Student: The target is a putative pterin-4-alpha-carbinolamine dehydratase from Pseudomonadota: MDLILKTCEPCKGDISPLTRAEAQNYINKTPMWTLSEGSNRIRREFKFVDYISALKFVNHVGNLSEAEGHHPEITFGWGYVNIEIFTHKINGLHENDFILASKINKVYS

The starting nanobody, numbered sequentially like the target, is: QVQLQESGGGLVQPGGSLRLSCAASGSIENAYLVGWYRQPPGKQREWVATINFLGKTKYADSVKGRFAISRDNAKNTVYLQMNDLKPEDTAVYYCNAKWATGESWGQGTQVTVSS

A model of the two together, with the target as the first chain:
Amino acid sequence: MDLILKTCEPCKGDISPLTRAEAQNYINKTPMWTLSEGSNRIRREFKFVDYISALKFVNHVGNLSEAEGHHPEITFGWGYVNIEIFTHKINGLHENDFILASKINKVYS
Amino acid sequence: QVQLQESGGGLVQPGGSLRLSCAASGSIENAYLVGWYRQPPGKQREWVATINFLGKTKYADSVKGRFAISRDNAKNTVYLQMNDLKPEDTAVYYCNAKWATGESWGQGTQVTVSS
Repeated sequence: MDLILKTCEPCKGDISPLTRAEAQNYINKTPMWTLSEGSNRIRREFKFVDYISALKFVNHVGNLSEAEGHHPEITFGWGYVNIEIFTHKINGLHENDFILASKINKVYS
Repeated sequence: QVQLQESGGGLVQPGGSLRLSCAASGSIENAYLVGWYRQPPGKQREWVATINFLGKTKYADSVKGRFAISRDNAKNTVYLQMNDLKPEDTAVYYCNAKWATGESWGQGTQVTVSS
């Protein structure tokens, strides 16, 4: 199933987060993203030549996230952007996190 | 809705050059990827070249070294310089631009390479 073709859907807070096994299956579909130690977050660092290039990427990711209705945590500085995604309502991972990750990868490529 | 309009196509002899232009009705600076595609007679549309928001270019193997994509954000225009044209480059050429909210396609411009 191609995640890039999906759209993030509102998450109901009464569902369980993805298990470690389920999250591992999803992470295989989002190259360069890694699972956190507790398997409840996904993260990727993106590299750039300078600050302005990183800032441009942040703005593109911000616009994408707003359009999807699903929002990551972003930290950036000279030459890098770190992005962390999870679903706050379930304090863990959901398919939406991987859908957004796949679309962020497309912006970078 | 940003609209794209290609121009600069035409009839050219093998070995010749053309420069295609793609004028956008609004800003393309916020497009994260812009590019050119082509549809040869009787074939499906195929990718030719892209340039991303950082200026990184990529090309199909069949055009590397002969074609050059560029963008001019001040003019909201994307260009495709086509050199050393060959009969197999004959196609309708389409401009494409991608934003976070969607994408746009131009209507196409015909390029014919024939002696």

Tutor: All structures and binding outcomes here are computed rather than measured.

Student: The first trial changes the binder's A to L at position 31, in CDR1, and F to W at position 53, in CDR2. What happens?

Tutor: Predicted affinity decreases sharply. Originally, A31 only grazes the target's H60, while F53 rests against its helical residues K56, F57, H60 and V107. The variant has no reliable placement. Either larger side chain may crowd that surface.

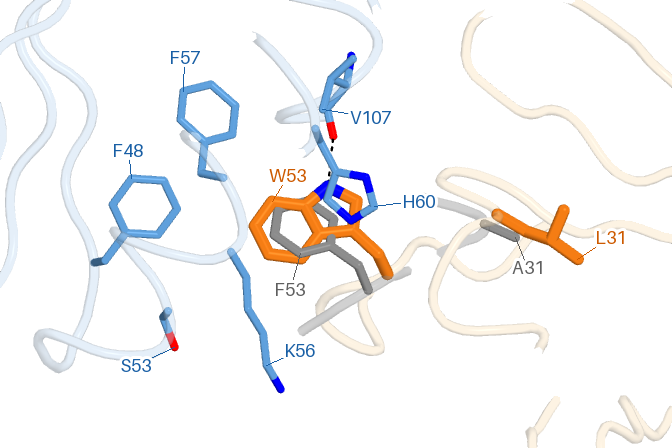
F to W at position 53 and A to L at position 31 near target F57, H60 and V107, with old side chains gray, new ones orange and target residues blue. Dashes in these pictures mark polar contacts in a single prediction; a bond that most other predictions lack is treated as absent in the text.

Student: What about N to E at position 52 and L to K at position 54, both in CDR2?

Tutor: The predicted effect is strongly negative, and the binding mode becomes uncertain. N52 brushes target Y108 and S109, and L54 packs against target F48 and S53. A charged lysine may be a poor partner for that phenylalanine, though the glutamate could also be responsible.

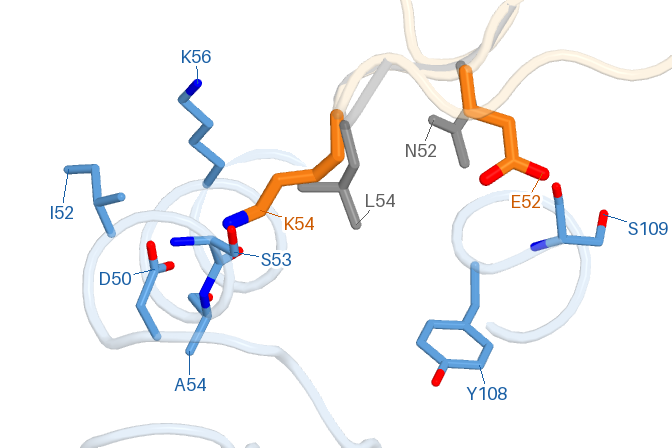
L to K at position 54 and N to E at position 52, overlaid on the earlier pose near target S53, Y108 and S109.

Student: And Y to W at position 32, in CDR1, with N to F at position 52?

Tutor: That ranks far lower than the start. Y32 lies against target H60 and V107, but the model cannot place the variant reliably. Both mutations add bulk, and this trial cannot separate them.

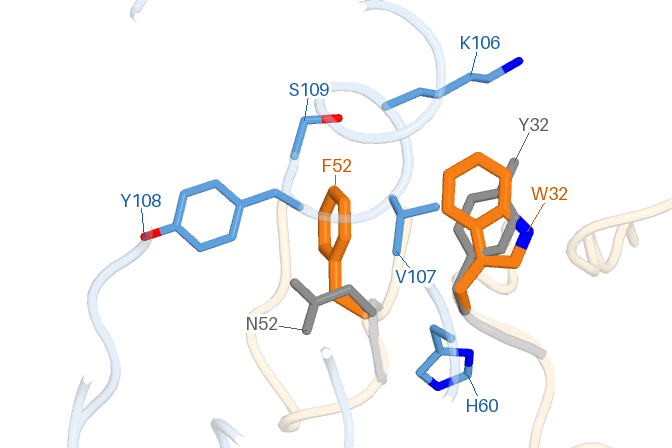
Y to W at position 32 and N to F at position 52, overlaid on the earlier pose near target H60, V107 and S109.

Student: Suppose Y to W at position 32 comes with N to L at position 30?

Tutor: Predicted affinity increases, and this becomes the current lead. W32 keeps target H60 and V107 and also reaches K106, plausibly through its broader ring. L30, like the asparagine, only skims H60. Elsewhere, binder L54 gains target K56, and binder A100 loses target L64. Since tryptophan fits here, F52 looks the likelier problem in the previous trial.

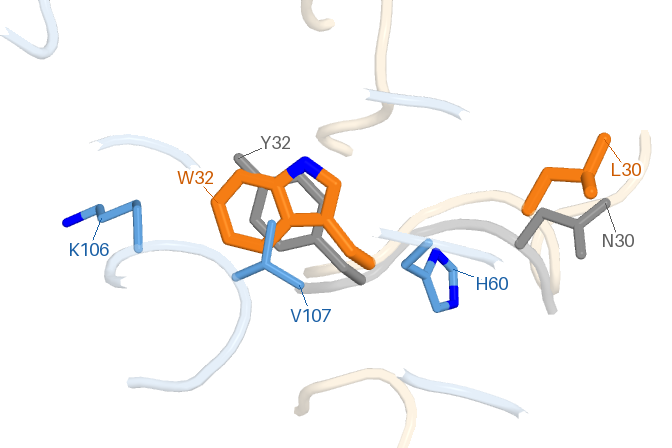
Y to W at position 32 and N to L at position 30 near target H60, K106 and V107.

Student: How does W to T at position 32 fare with F to L at position 53?

Tutor: It is much less likely to bind than the current lead, by the model, and has no dependable pose. Both original rings meet target H60 and V107, and smaller side chains probably cover that patch poorly.

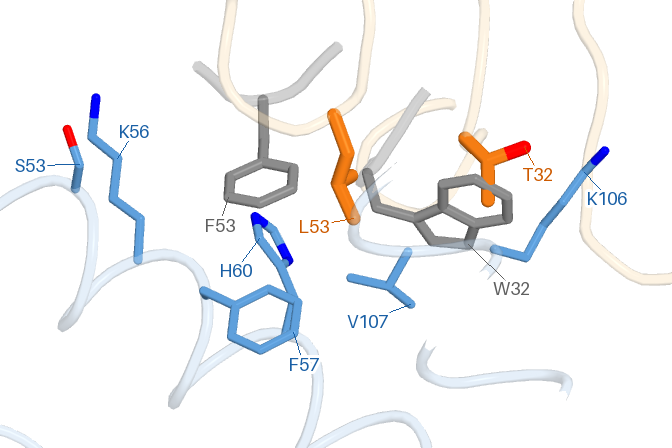
W to T at position 32 and F to L at position 53 near target F57, H60 and V107.

Student: What of F to M at position 53 and K to N at position 58, also in CDR2?

Tutor: The pair is predicted to be very damaging, leaving no trustworthy arrangement. K58 has only a glancing contact with target S109, so losing the well-packed F53 seems the likelier cause. Methionine is hydrophobic but lacks a flat, rigid face.

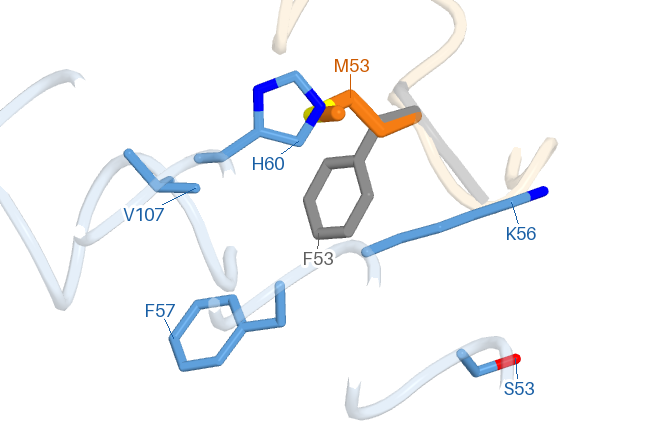
F to M at position 53, overlaid on the earlier pose near target K56, F57, H60 and V107.

Student: And F to N at position 53 with L to S at position 54?

Tutor: Predicted affinity decreases steeply, and no clear pose emerges. The original pair covers a patch that includes target F48, F57 and V107, which small polar side chains would be expected to match badly.

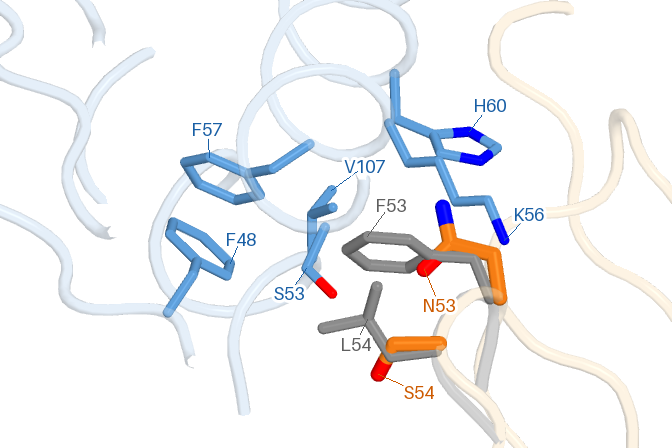
F to N at position 53 and L to S at position 54, overlaid on the earlier pose near target F48, F57 and V107.

Student: What follows from N to S at position 52 and K to T at position 58?

Tutor: The design ranks far lower, and its placement is uncertain. Both original residues merely brush target S109, so the contacts do not explain a loss this large.

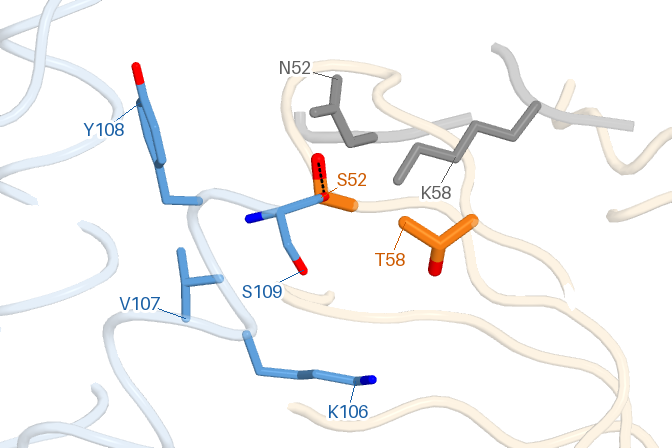
N to S at position 52 and K to T at position 58 near target Y108 and S109.

Student: How about L to P at position 54 with A to V at position 100, in CDR3?

Tutor: The predicted effect is strongly negative, with no settled pose. In the current lead, L54 meets target F48, S53 and K56, and A100 sits against target N63. Proline may distort CDR2, or branched valine may need more room than is available.

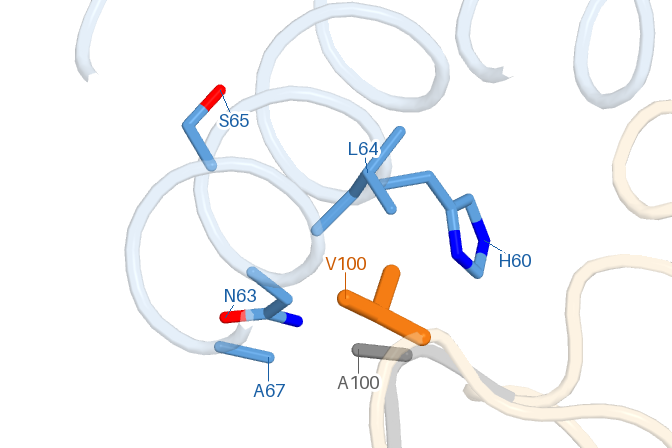
A to V at position 100, overlaid on the earlier pose near target N63 and L64.

Student: And F to H at position 53 with L to F at position 54?

Tutor: By the model, this is far less likely to bind, and it cannot be positioned reliably. Rings alone seem insufficient. Histidine is more polar than the phenylalanine it replaces beside target F57, and F54 may not fit where leucine does.

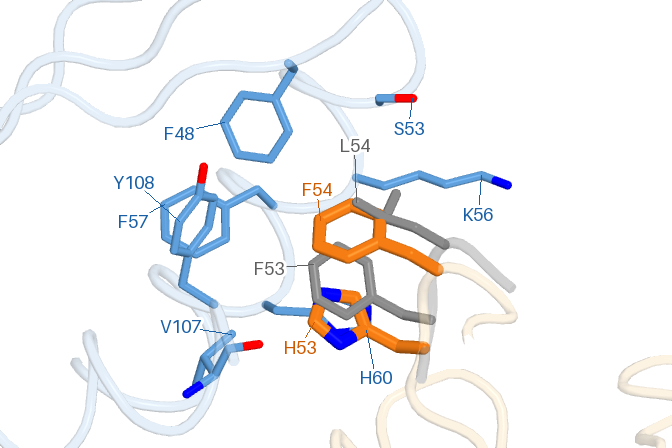
F to H at position 53 and L to F at position 54 near target F48, F57 and H60.

Student: What do L to Q at position 30 and L to I at position 54 do?

Tutor: Predicted affinity decreases, though less drastically. Q30 still grazes target H60. I54 keeps target S53 but loses F48 and K56, while binder F53 picks up F48. Isoleucine branches closer to the backbone, so shape may matter here, although the glutamine could contribute.

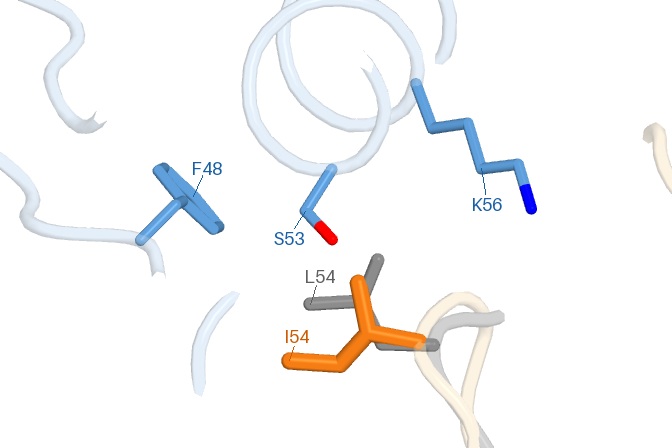
L to I at position 54 near target F48, S53 and K56.

Student: What about W to Y at position 32 and L to D at position 54?

Tutor: They are predicted to be severely damaging, and the pose is unresolved. The starting design accommodates Y32, so suspicion falls mainly on aspartate, which would put a charge beside the target's nonpolar F48.

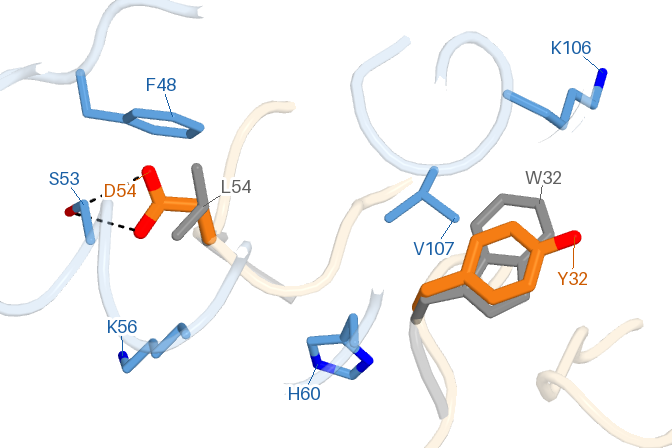
W to Y at position 32 and L to D at position 54 near target F48, H60 and V107.

Student: And A to M at position 31 with T to D at position 101, in CDR3?

Tutor: The predicted effect is positive, and both mutations enter the current lead. M31 touches target H60 as lightly as alanine does. Whereas T101 hardly reaches target A67, D101 packs against both A67 and E68. That packing may outweigh its closeness to the similarly charged E68 and the loss of binder L54's contact with target K56, but M31 could also help.

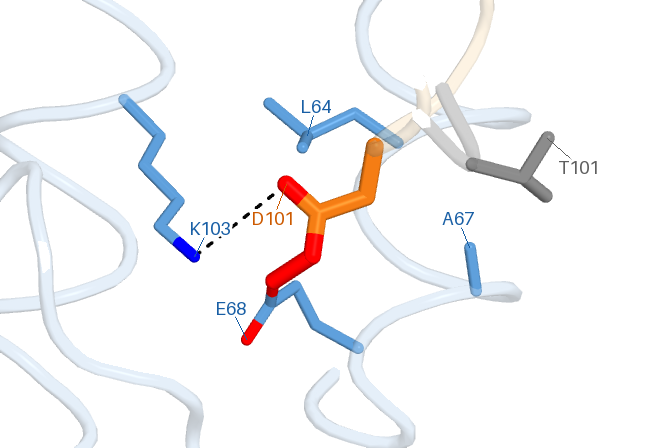
T to D at position 101 near target A67 and E68.

Student: What happens with V to M at position 34, in CDR1, and D to N at position 101?

Tutor: This ranks higher and becomes the current lead. N101 retains the packing on target A67 and E68 and adds a hydrogen bond to E68. Asparagine is about aspartate's size, but its neutral amide avoids repulsion and can donate to a carboxylate. That plausibly explains the gain, though M34, without any lasting target contact, might act indirectly.

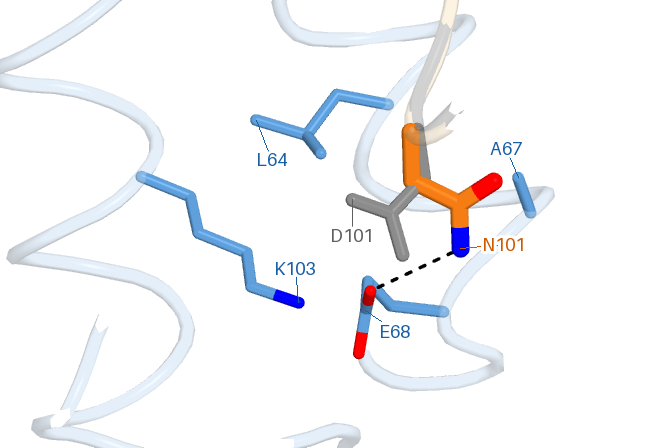
D to N at position 101 near target A67 and E68.

Student: How about A to N at position 100 and N to Q at position 101?

Tutor: Predicted affinity decreases greatly. N100 still meets target N63, but Q101 has no stable contact, losing both the packing and the hydrogen bond to target E68. Glutamine's extra carbon may carry the amide out of position, although a cost from N100 remains possible.

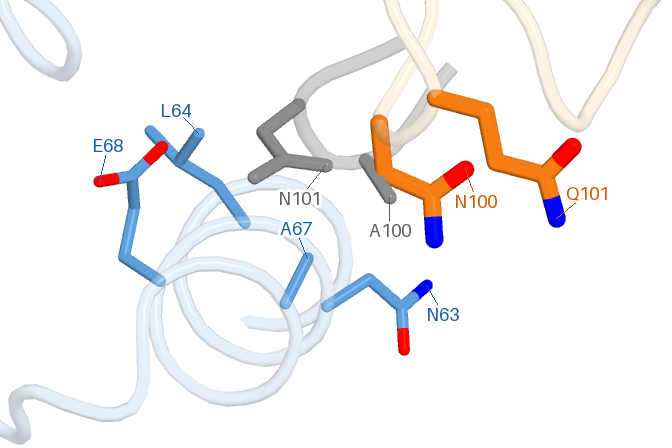
A to N at position 100 and N to Q at position 101 near target N63, A67 and E68.

Student: And L to F at position 30 with L to F at position 54?

Tutor: The variant is much less likely to bind, by the model, and lacks a credible pose. L30 only skims target H60, whereas L54 rests on target F48 and S53. Both trials containing F54 fare badly, suggesting that the ring is too bulky, though neither isolates it.

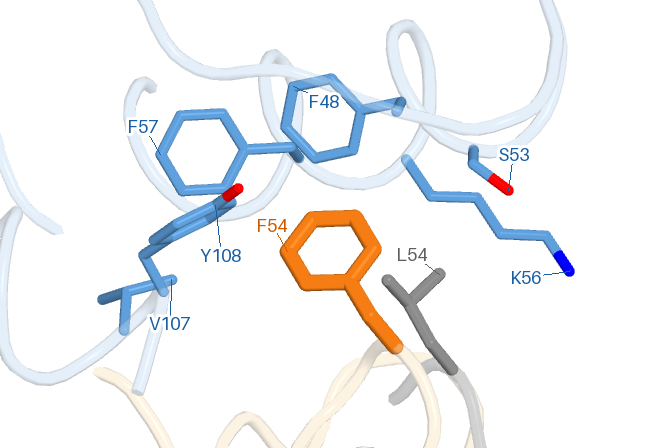
L to F at position 54 near target F48 and S53.

Student: What of N to G at position 52 and N to Y at position 101?

Tutor: That is predicted to be highly damaging. G52 gives up a faint contact with target S109 and may loosen CDR2. Y101 keeps target A67 but neither packs on nor hydrogen-bonds to E68, perhaps because its hydroxyl lies too far out.

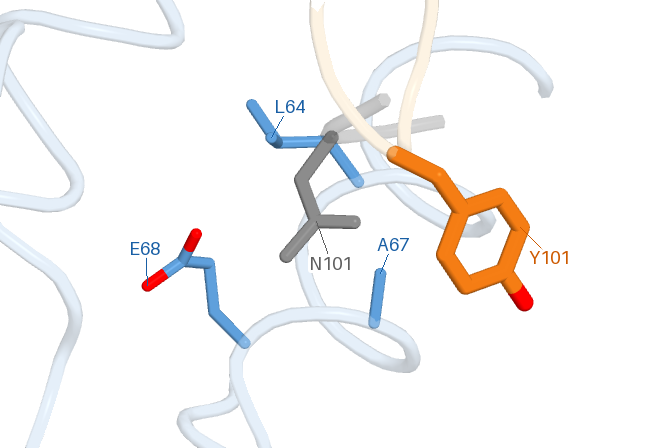
N to Y at position 101 near target A67 and E68.

Student: And L to N at position 30 with W to Y at position 32?

Tutor: Restoring these starting residues ranks far lower. N30 still grazes target H60, and Y32 meets target H60, K106 and V107 just as tryptophan does, so the contacts do not explain the drop. It does agree with the earlier gain from L30 and W32 together.

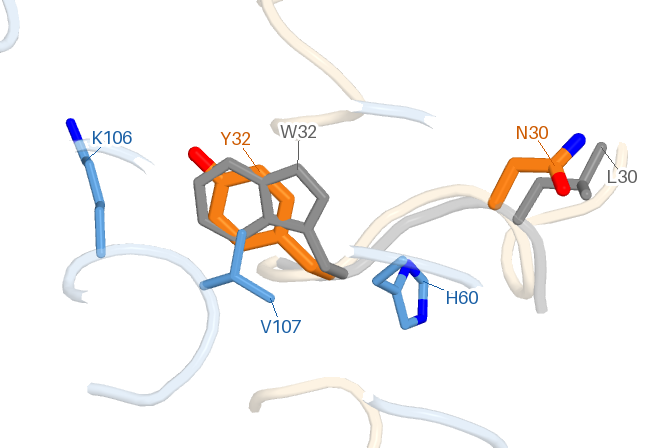
W to Y at position 32 and L to N at position 30 near target H60, K106 and V107.

Student: Which design is best overall?

Tutor: The current lead, which carries L30, M31, W32, M34 and N101, ranks far higher than the start and has a confidently predicted interface: QVQLQESGGGLVQPGGSLRLSCAASGSIELMWLMGWYRQPPGKQREWVATINFLGKTKYADSVKGRFAISRDNAKNTVYLQMNDLKPEDTAVYYCNAKWANGESWGQGTQVTVSS

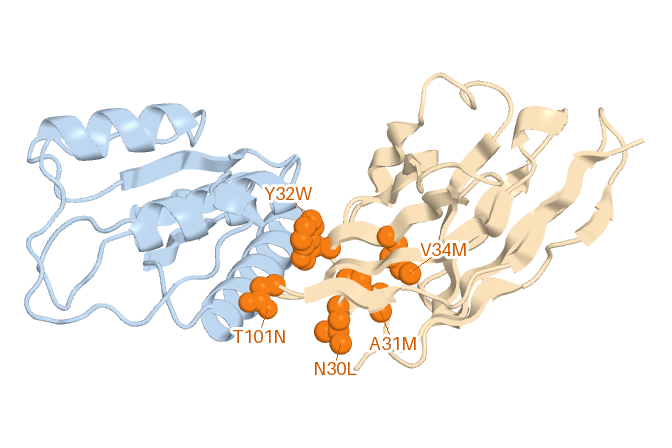
The final complex, with the target pale blue, the binder pale orange and side chains that differ from the start as orange spheres.

Student: So what does this target want from a binder?

Tutor: The predictions favor an interface carried by binder positions 32, 53, 54, 100 and 101, although paired mutations leave individual roles as inferences. Position 32 suits a broad aromatic, tryptophan, against target H60, K106 and V107, accompanied by binder L30. Position 53 suits phenylalanine against target K56, F57, H60 and V107, and position 54 suits leucine against target F48 and S53. In CDR3, the preference is for a small alanine at 100 beside target N63, and a short, neutral hydrogen-bond donor, asparagine, at 101 beside target A67 and E68.

They also favor keeping binder N52 despite its light contact, and they argue against replacing F53, shrinking W32, enlarging positions 100 and 101, or putting charged, polar or differently shaped side chains at 54.